# A nanobody against a Priestia flagellar brake protein

An arginine on a target strand stood out at this site, meeting two acidic and two hydrophobic side chains of the starting nanobody. The target was a flagellar brake protein from Priestia, possibly just one domain of it.

Target sequence: MIKAGMRLTLESGHRESTLQQTYRCKVVEFTEDVIYISYPLNEETQRSAFLLKGTKLLATFIGYNQNVYTFPTEVTGREIKGMPVVKLFYPGDKKLKSIQRRNFSVCRLQ

Starting nanobody: DVQLVESGGGLVQPGGSLRLSCAASESIIGLVMMAWYRQGPGEQRELVAVIFRDGETLYADSVKGRFTISRDNAKNMVYLLMSNLRPEDTAVYYCNRGADGPWGQGTQVTVSS

Co-folded model of the target and the binder:
Amino acid sequence: MIKAGMRLTLESGHRESTLQQTYRCKVVEFTEDVIYISYPLNEETQRSAFLLKGTKLLATFIGYNQNVYTFPTEVTGREIKGMPVVKLFYPGDKKLKSIQRRNFSVCRLQ
Amino acid sequence: DVQLVESGGGLVQPGGSLRLSCAASESIIGLVMMAWYRQGPGEQRELVAVIFRDGETLYADSVKGRFTISRDNAKNMVYLLMSNLRPEDTAVYYCNRGADGPWGQGTQVTVSS
């Protein structure tokens, strides 16, 4: 389901969304139960995020079928894959949750 | 924005050592990472070493065990200690705050027998 080049949105877990931070990144590589991502950019500040090992996140991506999927994940480390990357735990396809998408695919010619 | 100036390069024999320095114009303590890159003749620029704000370091496989990245936050300096140098380490070395520019002029390291 996940492939290199896909965009991920990451959300850090504050129960009250006013303190929630959102990051964007790209999948650099996916092997087994590890997702390697480009160093996340904080969407508010546009600066690289300093994410500690053990940070829990909610990842969101758009699948090839244009459905939106979310899954829980965790920062497990850092690595070099031609560039600095962050390692995320992939909990398996069974943990993907599809979100009903309200988008412009239903808005004809708008 | 942070200006970065590399120094310490030179000509060295195989097996030799050099320490490169990167002087920053501003405090580096808050930066997520600092990195060294290199570009050999006719090659693309490649990531060599990274040091993160929490002190963790990472190295390209080609330099593991031979190179050591470090930083001195009080002096706004980042270092690359290169040991057991090989001809294939010949390159212009650049420091950077991550994967993107701006890039400095770099410092030339030449390893020649």

Numbering runs sequentially along each chain, without an antibody scheme. The arginine, R78, shared the site with the target's strand residues E79, I80 and P84 and loop residues including Y39, S48, A49, F50 and M83.

All structures were predictions, and changes in binding were judged by a model's interface score rather than by experiment. Each trial mutated the baseline, the best design up to that point, and was compared with it.

## 1. D54L

Binder D54, in CDR2, lay against target F50 and formed a salt bridge with target R78. With leucine there, the design underperformed badly in silico and was dropped. No reliable pose emerged. Leucine cannot pair with arginine's charge, which probably contributed.

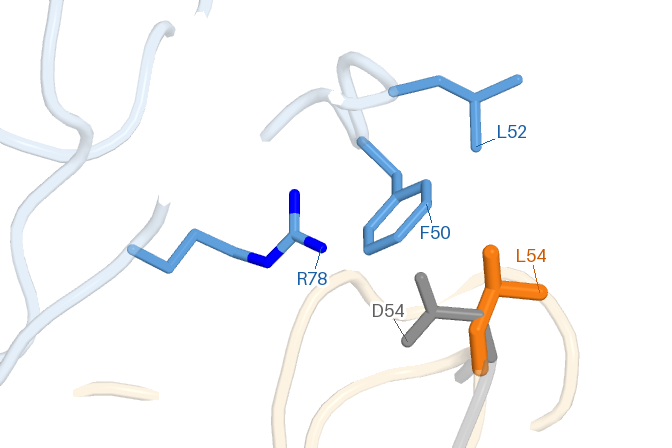
D54L near target F50, L52 and R78, with the old side chain gray, the new one orange and target residues blue. Throughout, dashed lines are the polar contacts of just the one model drawn; the text counts only contacts that most of the models share.

## 2. V32I and F52Q

V32 in CDR1 nestled against target Y39, S48, A49 and F50, while F52 in CDR2 rested on target Y39 and R78. The double mutant was predicted to bind far more weakly and was discarded. Its placement was uncertain. Extra bulk at 32 or the missing aromatic ring at 52 could have been responsible.

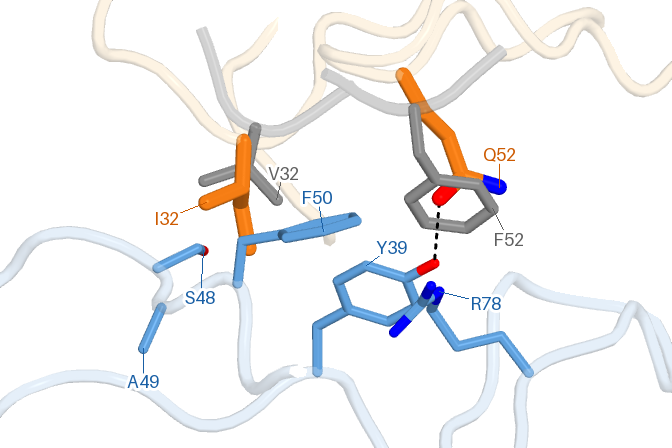
V32I and F52Q with target Y39, S48, A49, F50 and R78.

## 3. Y59E and A99Q

Y59 in CDR2 only grazed target I80, as A99 in CDR3 did target P84. The pair outperformed the baseline in silico, and both mutations were kept. E59 remained marginal, but Q99 settled against P84. Its longer reach offered a plausible explanation, though this trial did not separate the two changes.

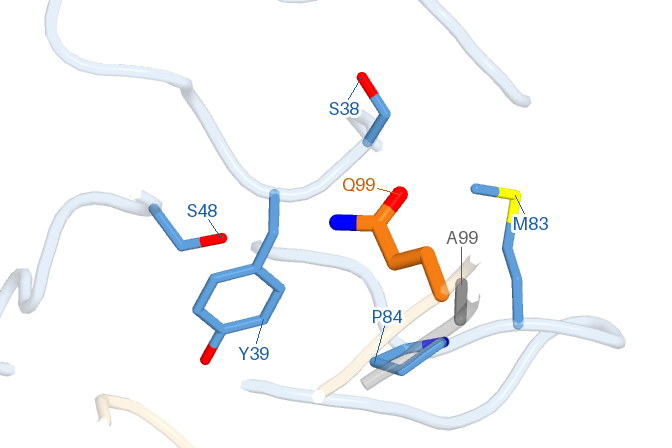
A99Q with target S38, Y39, S48, M83 and P84.

## 4. V32Y

Tyrosine replaced the valine that sat among target Y39 and S48 to F50. Far inferior by the score, the variant was set aside. The model could not place it with confidence, suggesting that this niche had little room for a large ring.

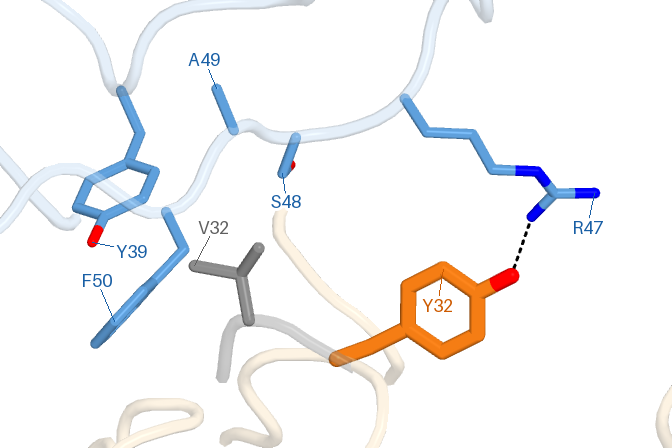
V32Y with target Y39, R47, S48, A49 and F50.

## 5. G98D and D100E

In CDR3, G98 brushed target P84 and D100 had no persistent partner. Together the mutations were expected to help, and they joined the baseline. D98 lightly touched target S48, and E100 still lacked a partner, so contacts explained little. Added negative charge may have eased repulsion between binder R97 and target R47, which were close in the starting design.

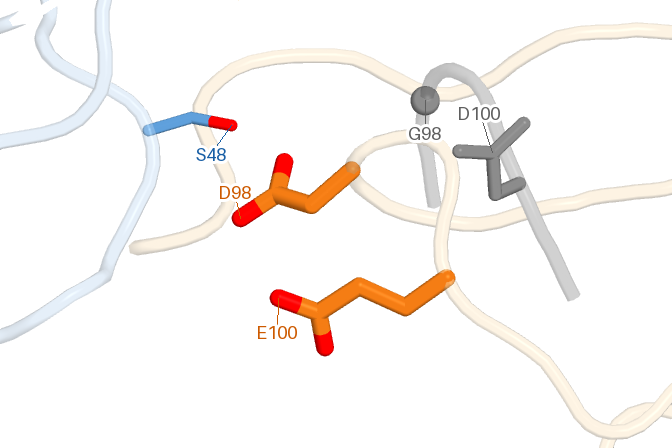
G98D and D100E with target S48.

## 6. L58I

L58 in CDR2 lay across the target strand at R78, E79 and I80. Exchanging it for its isomer was predicted to weaken binding sharply, so leucine stayed. No dependable pose was found. Isoleucine is similarly hydrophobic but branches nearer the backbone, so shape probably mattered here.

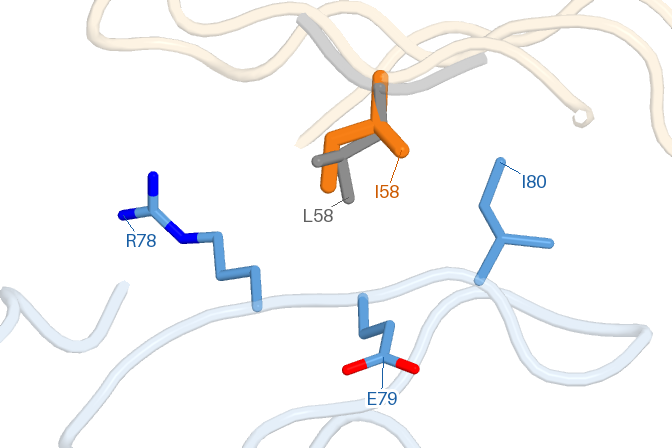
L58I with target R78, E79 and I80.

## 7. F52M and L58H

Both original CDR2 residues contacted target R78, with F52 also reaching Y39 and L58 reaching E79 and I80. This combination fell far below the baseline in silico and was not retained. Its pose was unresolved. Flexible methionine and polar histidine may have fitted the surface poorly, but their separate effects were unknown.

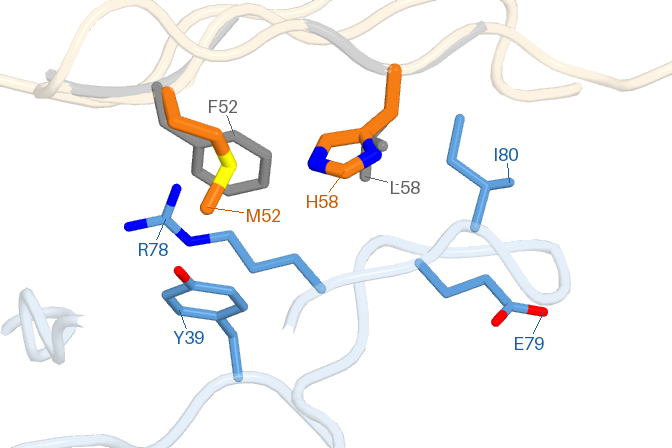
L58H and F52M, laid onto the earlier design's pose, with target Y39, R78, E79 and I80.

## 8. Q99A

Binder Q99, which leaned on target P84, reverted to alanine. The reversion was inferior by the score, and glutamine remained. A99 made no lasting contact, supporting the idea that reaching P84 had contributed to the gain in trial 3.

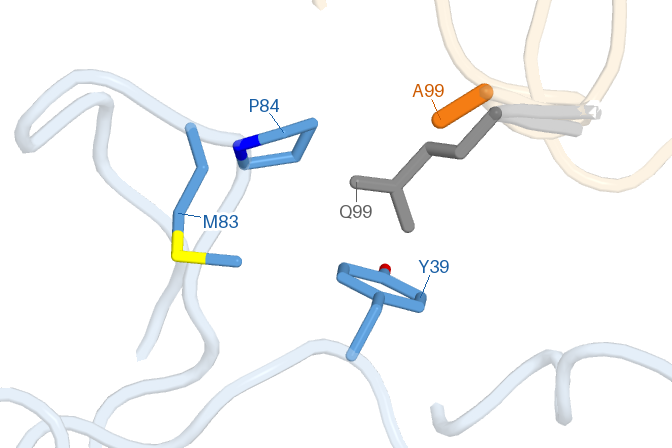
Q99A with target Y39, M83 and P84.

## 9. L31A

L31 in CDR1 had no consistent contact with the target. The alanine variant was predicted to bind more tightly and became the baseline. A31 had no such contact either, leaving the gain unexplained. An indirect effect on the loop carrying binder V32 and M33 was possible.

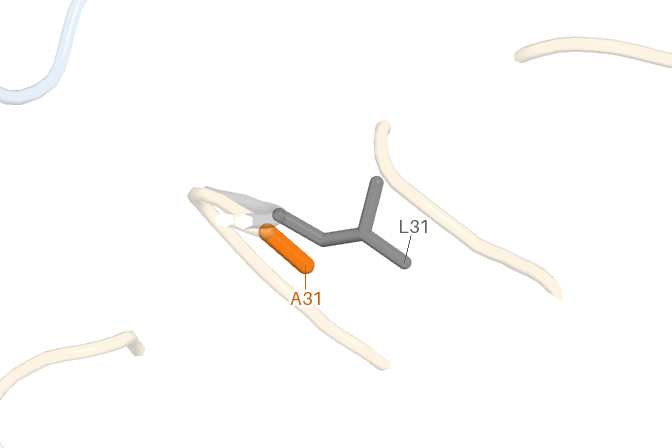
L31A, with no target residue close enough to be drawn.

## 10. R53Y and D54S

These CDR2 neighbors both rested on target F50, and D54 also paired with target R78. Replacing them was expected to hurt considerably, so neither mutation was adopted. S54 still touched F50 but lacked the salt bridge, and Y53 had no stable partner. Binder F52 picked up F50, while binder V32 lost target Y39. The missing charge pair was one likely cause among several.

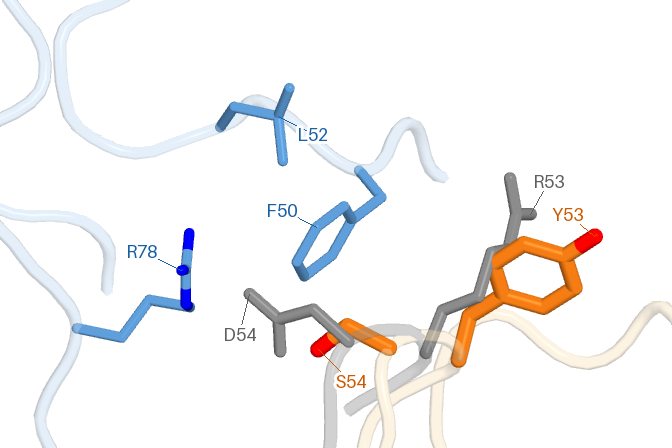
D54S and R53Y with target F50, L52 and R78.

## 11. V32I and D54Q

Binder V32 filled its niche by target Y39 and S48 to F50, and binder D54 engaged target F50 and R78. The variant was much inferior by the score and went no further. It had no trustworthy pose. Glutamine is polar but uncharged, so the result fitted a need for an acid at 54, although V32I could also have been responsible.

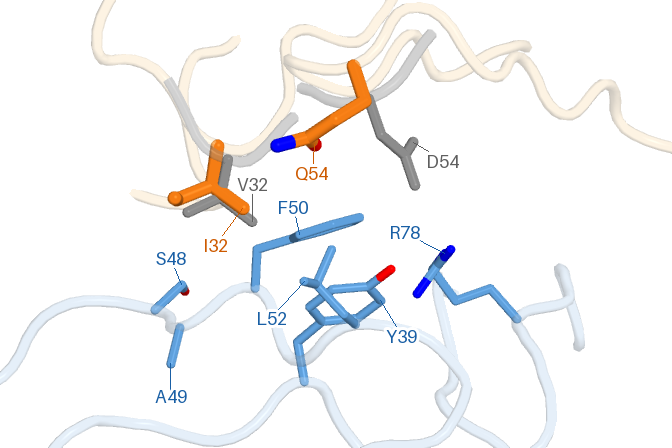
V32I and D54Q with target Y39, S48, A49, F50, L52 and R78.

## 12. E59Y and D98Y

Binder E59 skimmed target I80, and binder D98 skimmed target S48. With two tyrosines, predicted binding was far weaker, and the baseline stood. Y59 remained peripheral, while Y98 pressed against target P84. The pose shifted, separating binder Q99 from P84 and binder V50 from I80. The ring at 98 may have displaced Q99, though two negative charges had also gone.

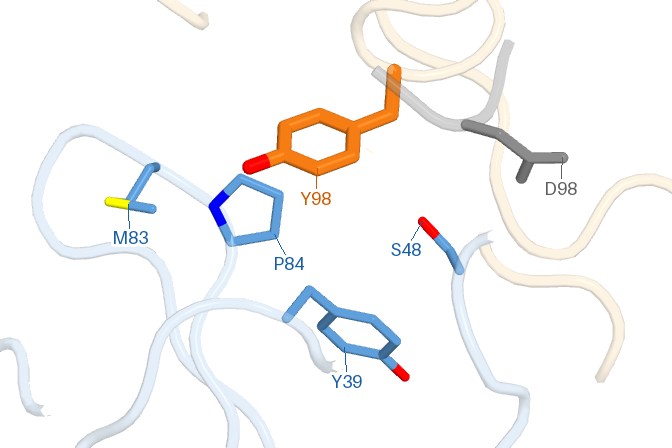
D98Y with target Y39, S48, M83 and P84.

## 13. E59G and Q99G

Glycine replaced both binder E59, at the fringe of target I80, and binder Q99, which lay on target P84. The design underperformed in silico and was not kept. G59 still grazed I80, but G99 lost P84. That echoed Q99A, making position 99 the likelier cause.

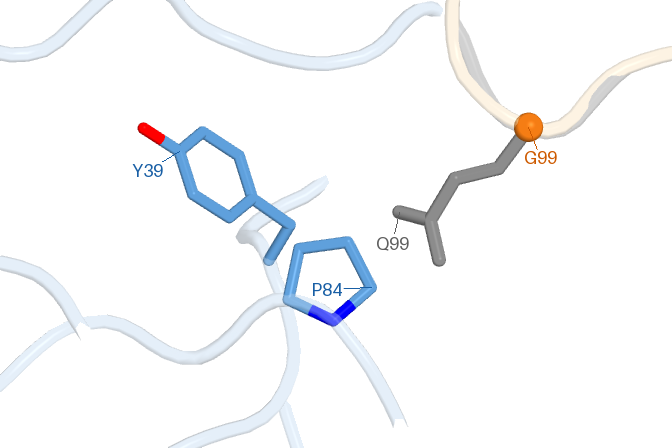
Q99G with target Y39 and P84.

## 14. I29A

I29 in CDR1 had no steady partner on the target. Shortening it left predicted binding about the same, and the baseline kept isoleucine. A29 also stayed clear of the interface, which probably explained the indifference.

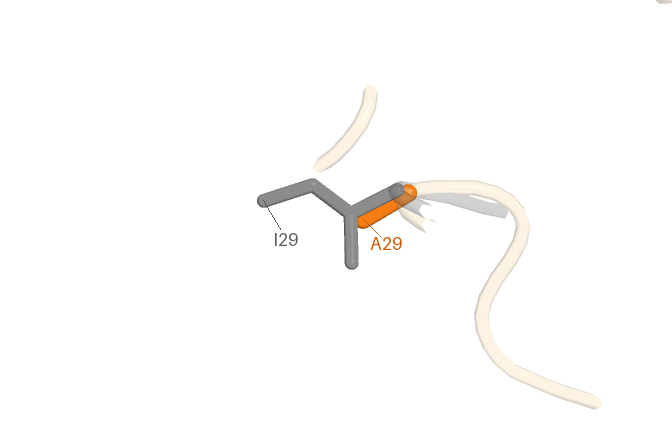
I29A, with no target residue near enough to appear.

## 15. L58S and D98P

Binder L58 spanned target R78 to I80, while binder D98 just reached target S48. These mutations were expected to hurt greatly and were left behind. S58 kept E79 and I80 and hydrogen-bonded to the I80 backbone, but lost R78. P98 sat on target P84, and binder Q99 left P84 to hydrogen-bond with S48. The new bonds apparently could not offset the lost packing, the lost charge or proline's constraint on the loop.

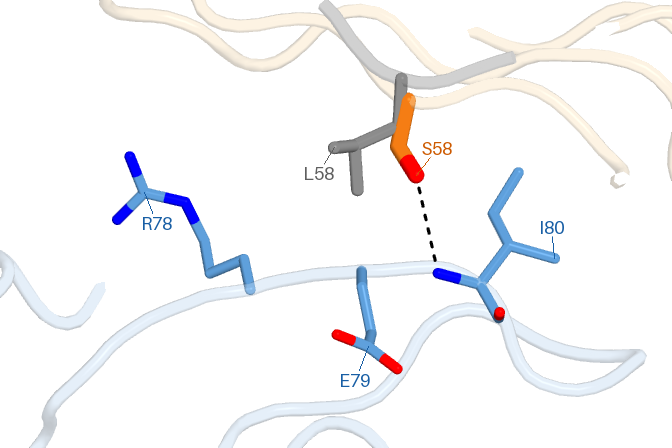
L58S with target R78, E79 and I80.

## 16. M33R

M33 in CDR1 lay against target Y39 and P84. The arginine variant underperformed by a wide margin in silico and was rejected. It adopted a different pose, with R33 against target A4 and G5 and hydrogen-bonded to the target's V28 backbone. The original nonpolar patch probably accommodated a charged group poorly.

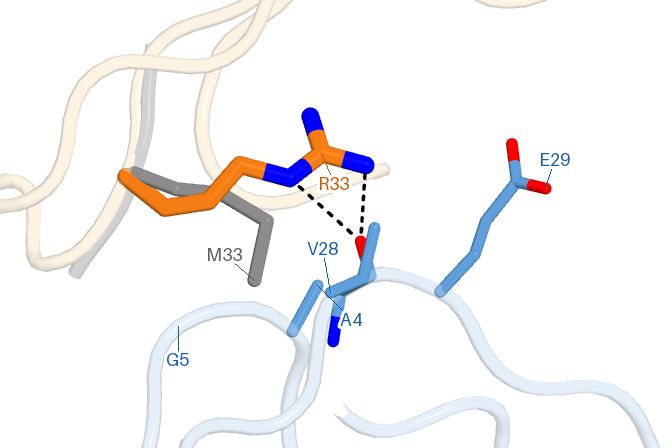
M33R, with the old binder laid onto the new pose, near target A4, G5, V28 and E29.

## 17. E59I

Binder E59 made only glancing contact with target I80. Isoleucine was roughly level by the score, so glutamate stayed. I59 touched I80 just as lightly, and binder V50 lost its contact with I80. Position 59 seemed not to depend on its charge.

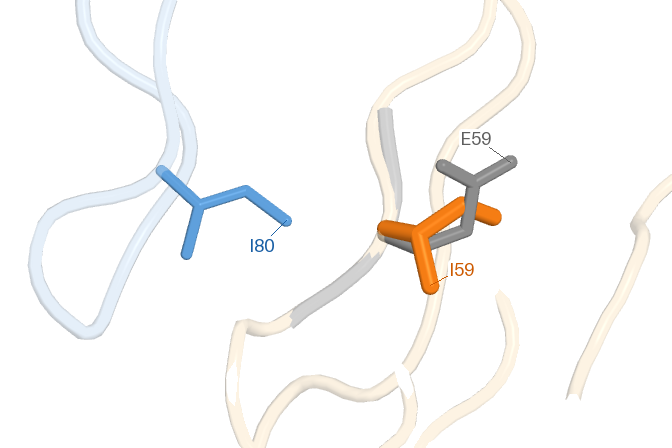
E59I with target I80.

## The final design and the target's preferences

The best design was the baseline from trial 9, carrying L31A, Y59E, G98D, A99Q and D100E. It was predicted to bind far more tightly than the start, with a confidently modelled interface.

Final nanobody: DVQLVESGGGLVQPGGSLRLSCAASESIIGAVMMAWYRQGPGEQRELVAVIFRDGETLEADSVKGRFTISRDNAKNMVYLLMSNLRPEDTAVYYCNRDQEGPWGQGTQVTVSS

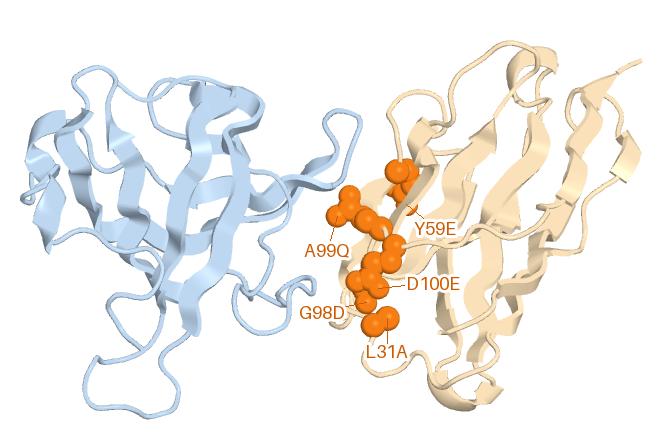
The final complex, with the target pale blue, the binder pale orange and side chains that differ from the start as orange spheres.

The predictions favored preserving the core and adjusting its edges. Around target R78, they favored aspartate at binder 54 and leucine at 58, which also covered target E79 and I80. Around target Y39, they favored compact valine at binder 32 and uncharged methionine at 33. Aromatic F52 and long R53 also seemed worth keeping in the binder, although they were changed only alongside other mutations. Binder E56, a second salt bridge to R78, and the hydrophobic L47 and V50, on target I80, were never mutated.

At the edges, the predictions favored a side chain at binder 99 long enough to reach target P84, as glutamine was, along with alanine at 31 and the D98 and E100 pair. Positions 29 and 59 each tolerated a substitution. They argued against removing the acid at 54, enlarging 32, putting arginine at 33 or reshaping 58 and, less certainly, against bulky or rigid residues at 98.